# Mutating a helical minibinder against an anti-sigma factor antagonist

The site on this Catenulispora anti-sigma factor antagonist mixed exposed leucine, valine and methionine with arginines and other polar residues. A binder had to cover the greasy surface without stranding those polar groups away from water or a partner.

Target: MEFTCTARQAEQQIVVTVTGEIDLAVYPRLRAEAEIWAGKDADVILDCRQVTFMDSMGVRFLVQVRQMLNDTGHTISLANPSKPVMRVLELAGLRDLFAYTHDEREPATDGAAS

Starting 94-residue binder: NEFEEEFSEEKKEKLIELAVKLFREFLLKELNEEEDEDDEEIFKIFDALLKLLDAIVKGKSPGSAIKKLMRRLSKSNHPIAKEIYEKFDKFLNQ

Here is the predicted structure of the unmutated complex.
Amino acid sequence: MEFTCTARQAEQQIVVTVTGEIDLAVYPRLRAEAEIWAGKDADVILDCRQVTFMDSMGVRFLVQVRQMLNDTGHTISLANPSKPVMRVLELAGLRDLFAYTHDEREPATDGAAS
Amino acid sequence: NEFEEEFSEEKKEKLIELAVKLFREFLLKELNEEEDEDDEEIFKIFDALLKLLDAIVKGKSPGSAIKKLMRRLSKSNHPIAKEIYEKFDKFLNQ
């Protein structure tokens, strides 16, 4: 899956959608985007349901964005994080550093018939 | 070869604990420093730690991942790499 990063601002939130692989090749772009987000005086919701791979550069990015936002009194939350994202955060012992949201009708662990 | 032996479940658990502790400790320390010229090297070391953790969690022998990690650490002049090398070397030789 090709890497994409799109951001949409709505009031006091920035909704960012990232798809594909998060690694060294895309890190400079993501870092530059995060500095823009941190300057917007808003919380960030990062939708990563379509992230297919993440390595330590992805972890670096997430922790950096969290610090940048916390420095201005804002938060990052991970919306519907994909299994690759959750696996890396769990392996790194960093799962508890982040807040998570999931769609009510289709939880992240697998869709149960409602 | 000392890295090719089967690890007991207890030793694997302790290896996980060490790797996670080192990853978290030094990642957070690196983020509190100015970004500099050695960032790429340090994050390749962090990726080697993640690969070791992934191998253990998937039930694979950690020996190949440990050998690769230790070789990468031994070639680095970075102070963080030297600290990580010493802690793994101590663990592996106890």

Every structure and change in binding described here was computed, not measured. Each mutant was built on the template, meaning the best design so far, and all mutations were in the binder.

## D39P

Binder loop residue Asp39 formed a salt bridge with target Arg60. What D39P did to predicted binding was leave it about as it was. Proline only grazed Arg60, but binder Glu30 picked up the salt bridge, perhaps compensating. The mutation was not kept.

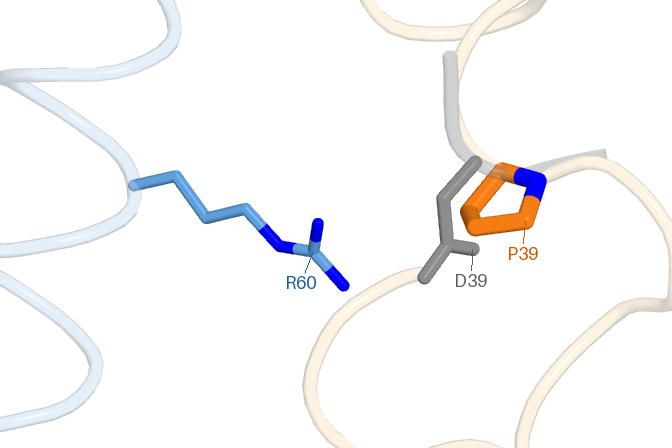
D39P near target Arg60, with the old side chain gray, the new one orange and target residues blue. Only one of the repeated predictions is pictured each time, with dashes for its possible hydrogen bonds; some don't hold up in repeat predictions, and the text doesn't count them.

## R24G

Arg24, on binder helix 1, hydrogen-bonded to the backbone of target Gly93 and lay against Leu94. The R24G mutant's modelled grip was far looser, and it was dropped. No reliable bound arrangement emerged. Glycine probably cost both the side-chain contacts and some helix stability.

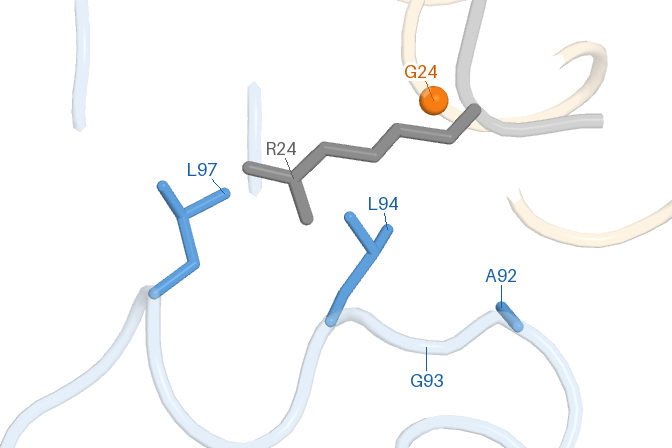
R24G beside target Ala92, Gly93, Leu94 and Leu97.

## E35I+D54Q

Binder loop residue Glu35 paired with target Arg31 and Arg60 and hydrogen-bonded to Tyr27 and Gln64. Asp54, on binder helix 2, paired with target Arg87. The E35I+D54Q change seemed to hurt predicted binding badly and was rejected. The binder could not be placed with confidence. Losing acids opposite arginines was a plausible cause, though neither mutation was tested alone.

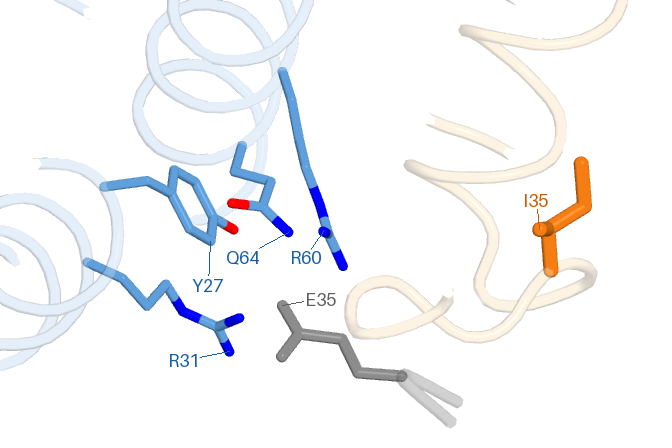
E35I laid onto the template's pose, with target Tyr27, Arg31, Arg60 and Gln64.

## F23M

Phe23, on binder helix 1, rested on target Ser56, Val59 and Ala92. All told, the F23M mutant was predicted to bind far more weakly, so Phe23 stayed. The complex was too uncertain to read, but flexible methionine may have been a poor substitute for a broad, rigid ring.

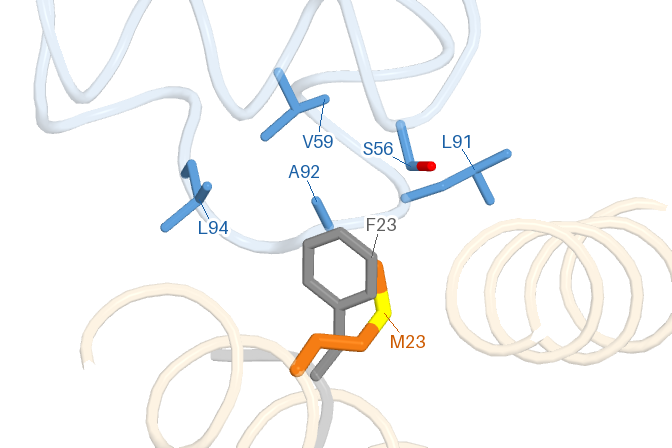
F23M among target Ser56, Val59, Leu91, Ala92 and Leu94.

## V20A+L53I

Val20, on binder helix 1, skimmed target Leu91, Ala92 and Gly93, while Leu53 on helix 2 leaned on target Leu91. In the V20A+L53I mutant, the computed interaction was strengthened, and this became the template. Ala20 remained peripheral and Ile53 still met Leu91, as binder Leu50 now did. Binder Arg24 moved its hydrogen bond to the backbone of target Ala92. The helices may have settled more comfortably, through either mutation or both.

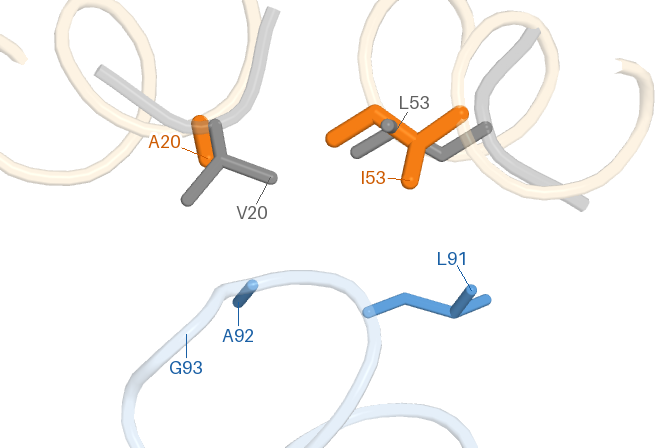
V20A+L53I opposite target Leu91, Ala92 and Gly93.

## E35D+I53K

Binder Glu35 now engaged target Tyr27 and Arg31, and binder Ile53 touched target Leu91. What E35D+I53K did to predicted binding was weaken it, and the template stood. Lys53 hydrogen-bonded to Leu91's backbone, but Asp35 had no lasting contact and binder Arg24 lost its bond to target Ala92. The acid's shorter reach, or a charge beside leucine, could have been responsible.

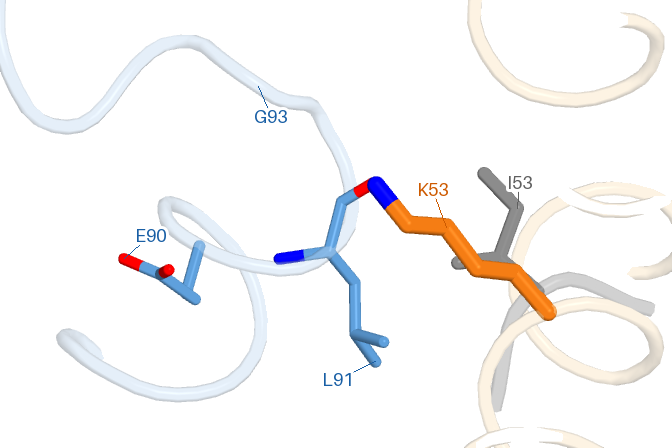
I53K near target Glu90, Leu91 and Gly93.

## E30G+E40L

Glu30, on binder helix 1, brushed target Arg60, and Glu40 on helix 2 lay against target Leu24. The E30G+E40L change seemed to hurt greatly in the model and was discarded. Leu40 still met Leu24 and Gly30's backbone bonded to Arg60, but binder Asp39 lost its salt bridge there. Glycine may have loosened the helix, or removing acids may have reduced attraction to the target's arginines.

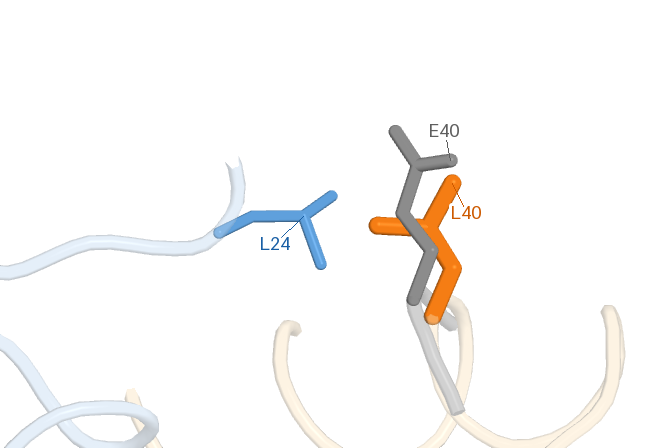
E40L against target Leu24.

## L27F

Leu27, on binder helix 1, contacted target Arg60. The L27F mutant's predicted grip was tighter than before, making it the new template. Phe27 spread across target Ser56, Val59, Arg60 and Leu94, while binder Phe23 gave up Ser56 and Val59. The ring probably filled the space between the chains more completely.

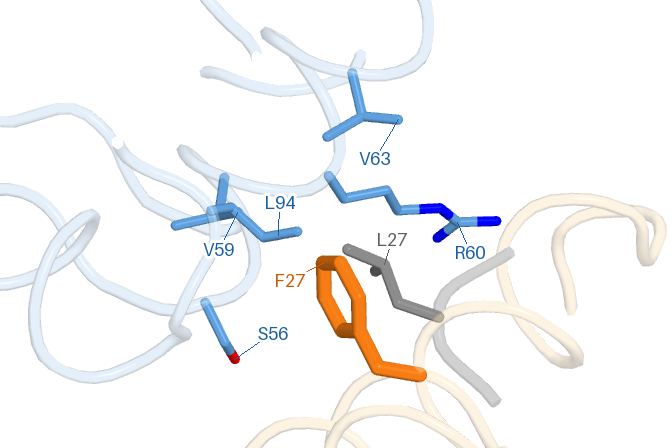
L27F among target Ser56, Val59, Arg60, Val63 and Leu94.

## F27W

F27W enlarged the binder ring lying on target Ser56, Val59, Arg60 and Leu94. All told, this mutant was expected to bind far more weakly, and Phe27 was retained. The model found no dependable placement, suggesting that tryptophan exceeded the available room.

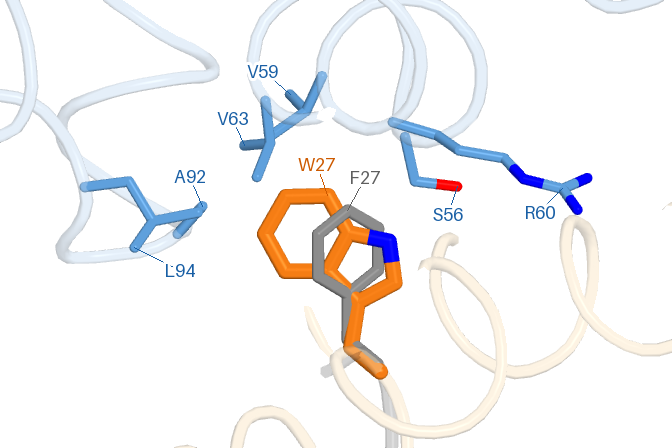
F27W laid onto the template's pose, with target Ser56, Val59, Arg60, Val63, Ala92 and Leu94.

## F27M+I53R

Binder Phe27 covered that same patch, while Ile53 by now scarcely reached target Leu91. In the F27M+I53R mutant, the modelled interaction was weakened, and neither mutation was kept. Met27 held only target Val59 and Arg60. Arg53 lay on target Leu91 and bonded to its backbone and that of Glu90. Those bonds apparently could not offset the lost ring, the added charge, or both.

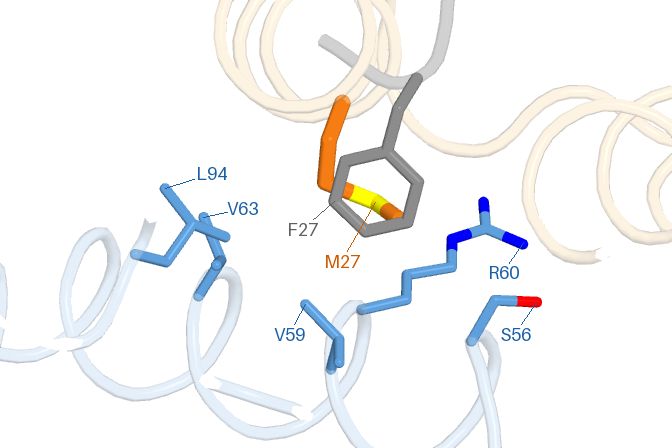
F27M among target Ser56, Val59, Arg60, Val63 and Leu94.

## F23I+D47R

Binder Phe23 touched target Ala92. Asp47, on binder helix 2, hydrogen-bonded to target Ser56's side chain and backbone, close to the like-charged Asp55. What F23I+D47R did to computed binding was weaken it severely, so the pair was dropped. No trustworthy complex resulted. Any benefit from reversing the charge was probably outweighed by losing the ring or the serine bonds.

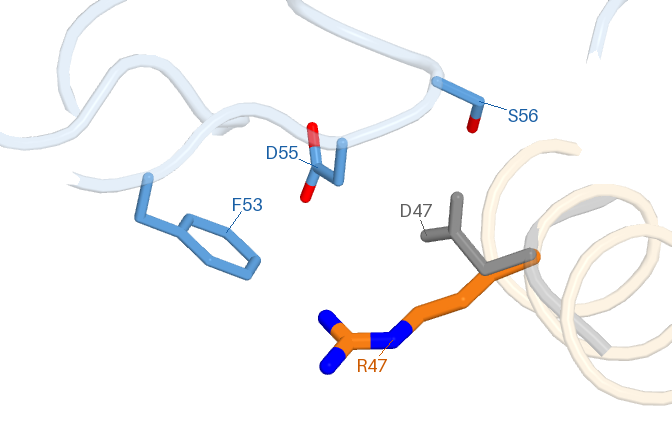
D47R laid onto the template's pose, with target Phe53, Asp55 and Ser56.

## I53A

Binder Ile53 made only glancing contact with target Leu91. The I53A change seemed to help predicted binding and joined the template. Ala53 sat against Leu91, and binder Phe23 added target Ser56, Val59 and Leu94. Binder Phe27 released Leu94, and Glu35 left target Tyr27. A smaller side chain may have let the helices seat better, and alanine also favors helix formation.

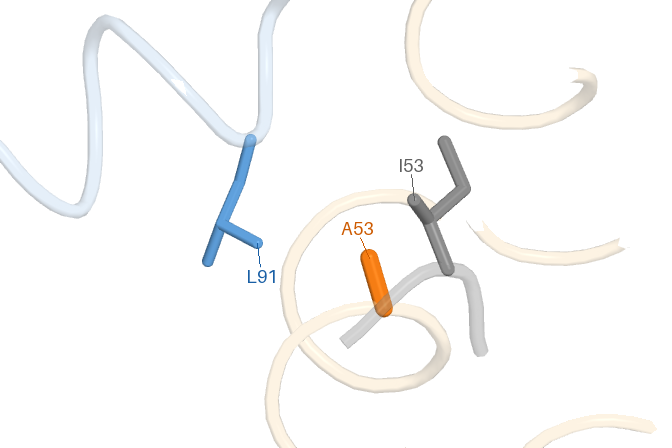
I53A against target Leu91.

## F23Y

Binder Phe23 now covered target Ser56, Val59, Ala92 and Leu94. The F23Y mutant's modelled grip was neither clearly tighter nor looser, and the template stood. Tyr23 kept Ala92 and Leu94 and hydrogen-bonded to Ser56, while binder Phe43 lost its backbone bond to that serine. This looked like an even trade that preserved the ring.

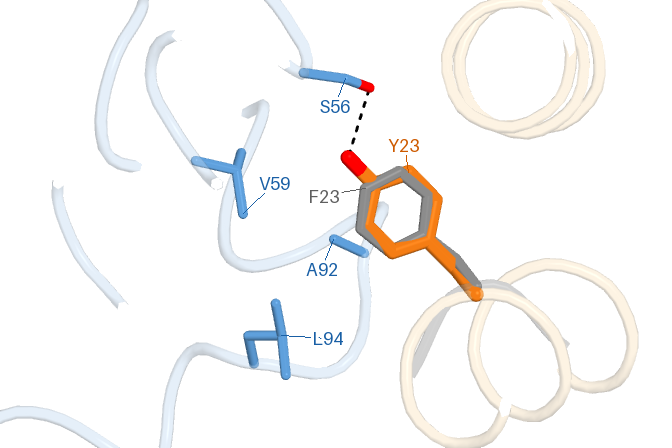
F23Y among target Ser56, Val59, Ala92 and Leu94.

## N32L+D38F

Asn32, on binder helix 1, grazed target Gln67, and binder loop residue Asp38 had no regular partner. All told, the N32L+D38F mutant was predicted to bind much the same and was not adopted. Leu32 remained marginal, while Phe38 reached target Met57. A contact from a presumably mobile loop may have been worth little.

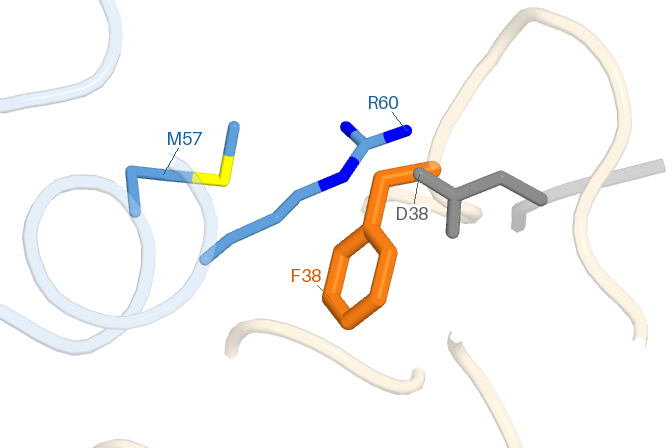
D38F near target Met57 and Arg60.

## F43A+K51I

On binder helix 2, Phe43 lay across target Ser56, Met57 and Arg60, whereas Lys51 made no persistent contact. In the F43A+K51I mutant, the computed interaction was roughly preserved, leaving the template unchanged. Ala43 retained Met57 and the backbone bond to Ser56, and Ile51 stayed uninvolved. The ring here appeared dispensable, at least in this pairing.

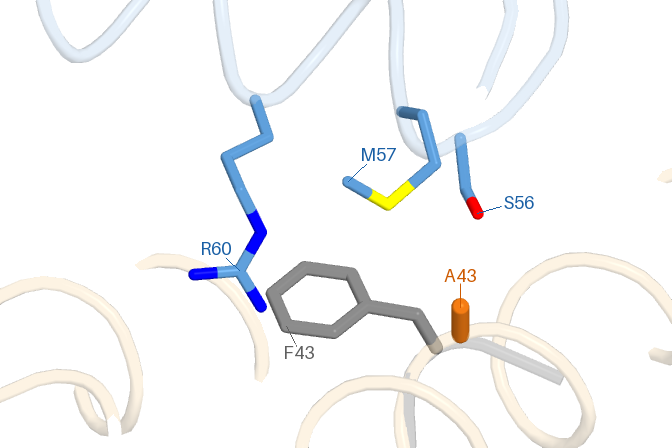
F43A beside target Ser56, Met57 and Arg60.

## L50K

Leu50, on binder helix 2, nestled against target Ser56, Leu91 and Ala92. What L50K did to predicted binding was weaken it sharply, and it was rejected. Lys50 touched target Val88 and Leu91, but binder Phe23 lost target Val59 and Leu94, and binder Arg24 lost its bond to target Gly93. A charge in this nonpolar patch probably disturbed the neighboring helix too.

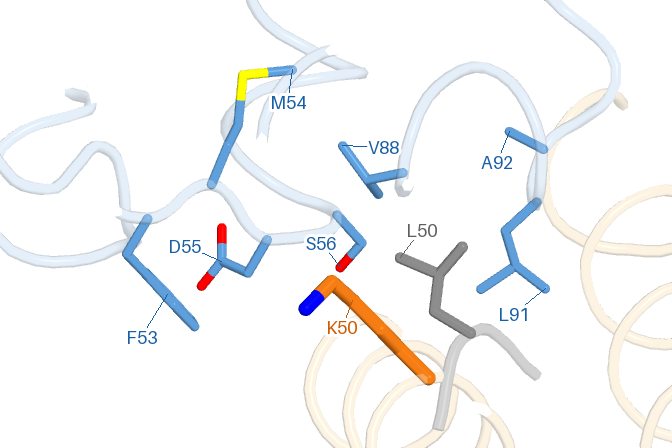
L50K among target Phe53, Met54, Asp55, Ser56, Val88, Leu91 and Ala92.

## V20A+L27F+L53A and what the target wanted

The best design carried V20A+L27F+L53A relative to the start. It was predicted to bind far better, with a confidently modelled interface.

Final sequence: NEFEEEFSEEKKEKLIELAAKLFREFFLKELNEEEDEDDEEIFKIFDALLKLADAIVKGKSPGSAIKKLMRRLSKSNHPIAKEIYEKFDKFLNQ

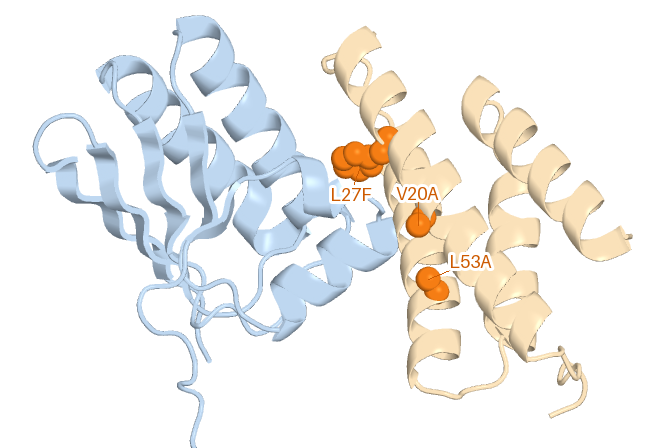
The final complex, with the target pale blue, the binder pale orange and side chains that differ from the start as orange spheres.

The predictions favored a closely fitted hydrophobic center over target Val59, Leu91, Ala92 and Leu94. On the binder, that meant phenylalanine or tyrosine at 23, phenylalanine at 27, leucine at 50 and a small alanine at 53. Alanine at 20 was compatible, though never tested alone.

Around that center, they favored keeping binder Arg24 against the backbone of target Gly93. Binder Asp47 at target Ser56, and acids such as Asp54 facing the target's arginines, also looked worth preserving, on the weaker evidence of paired mutations. Binder positions 32, 38, 39, 43 and 51 tolerated the substitutions tried without gain.

The predictions argued against a nonaromatic residue at 23, tryptophan at 27, lysine at 50 and glycine within helix 1, and more tentatively against long, positively charged side chains at 53.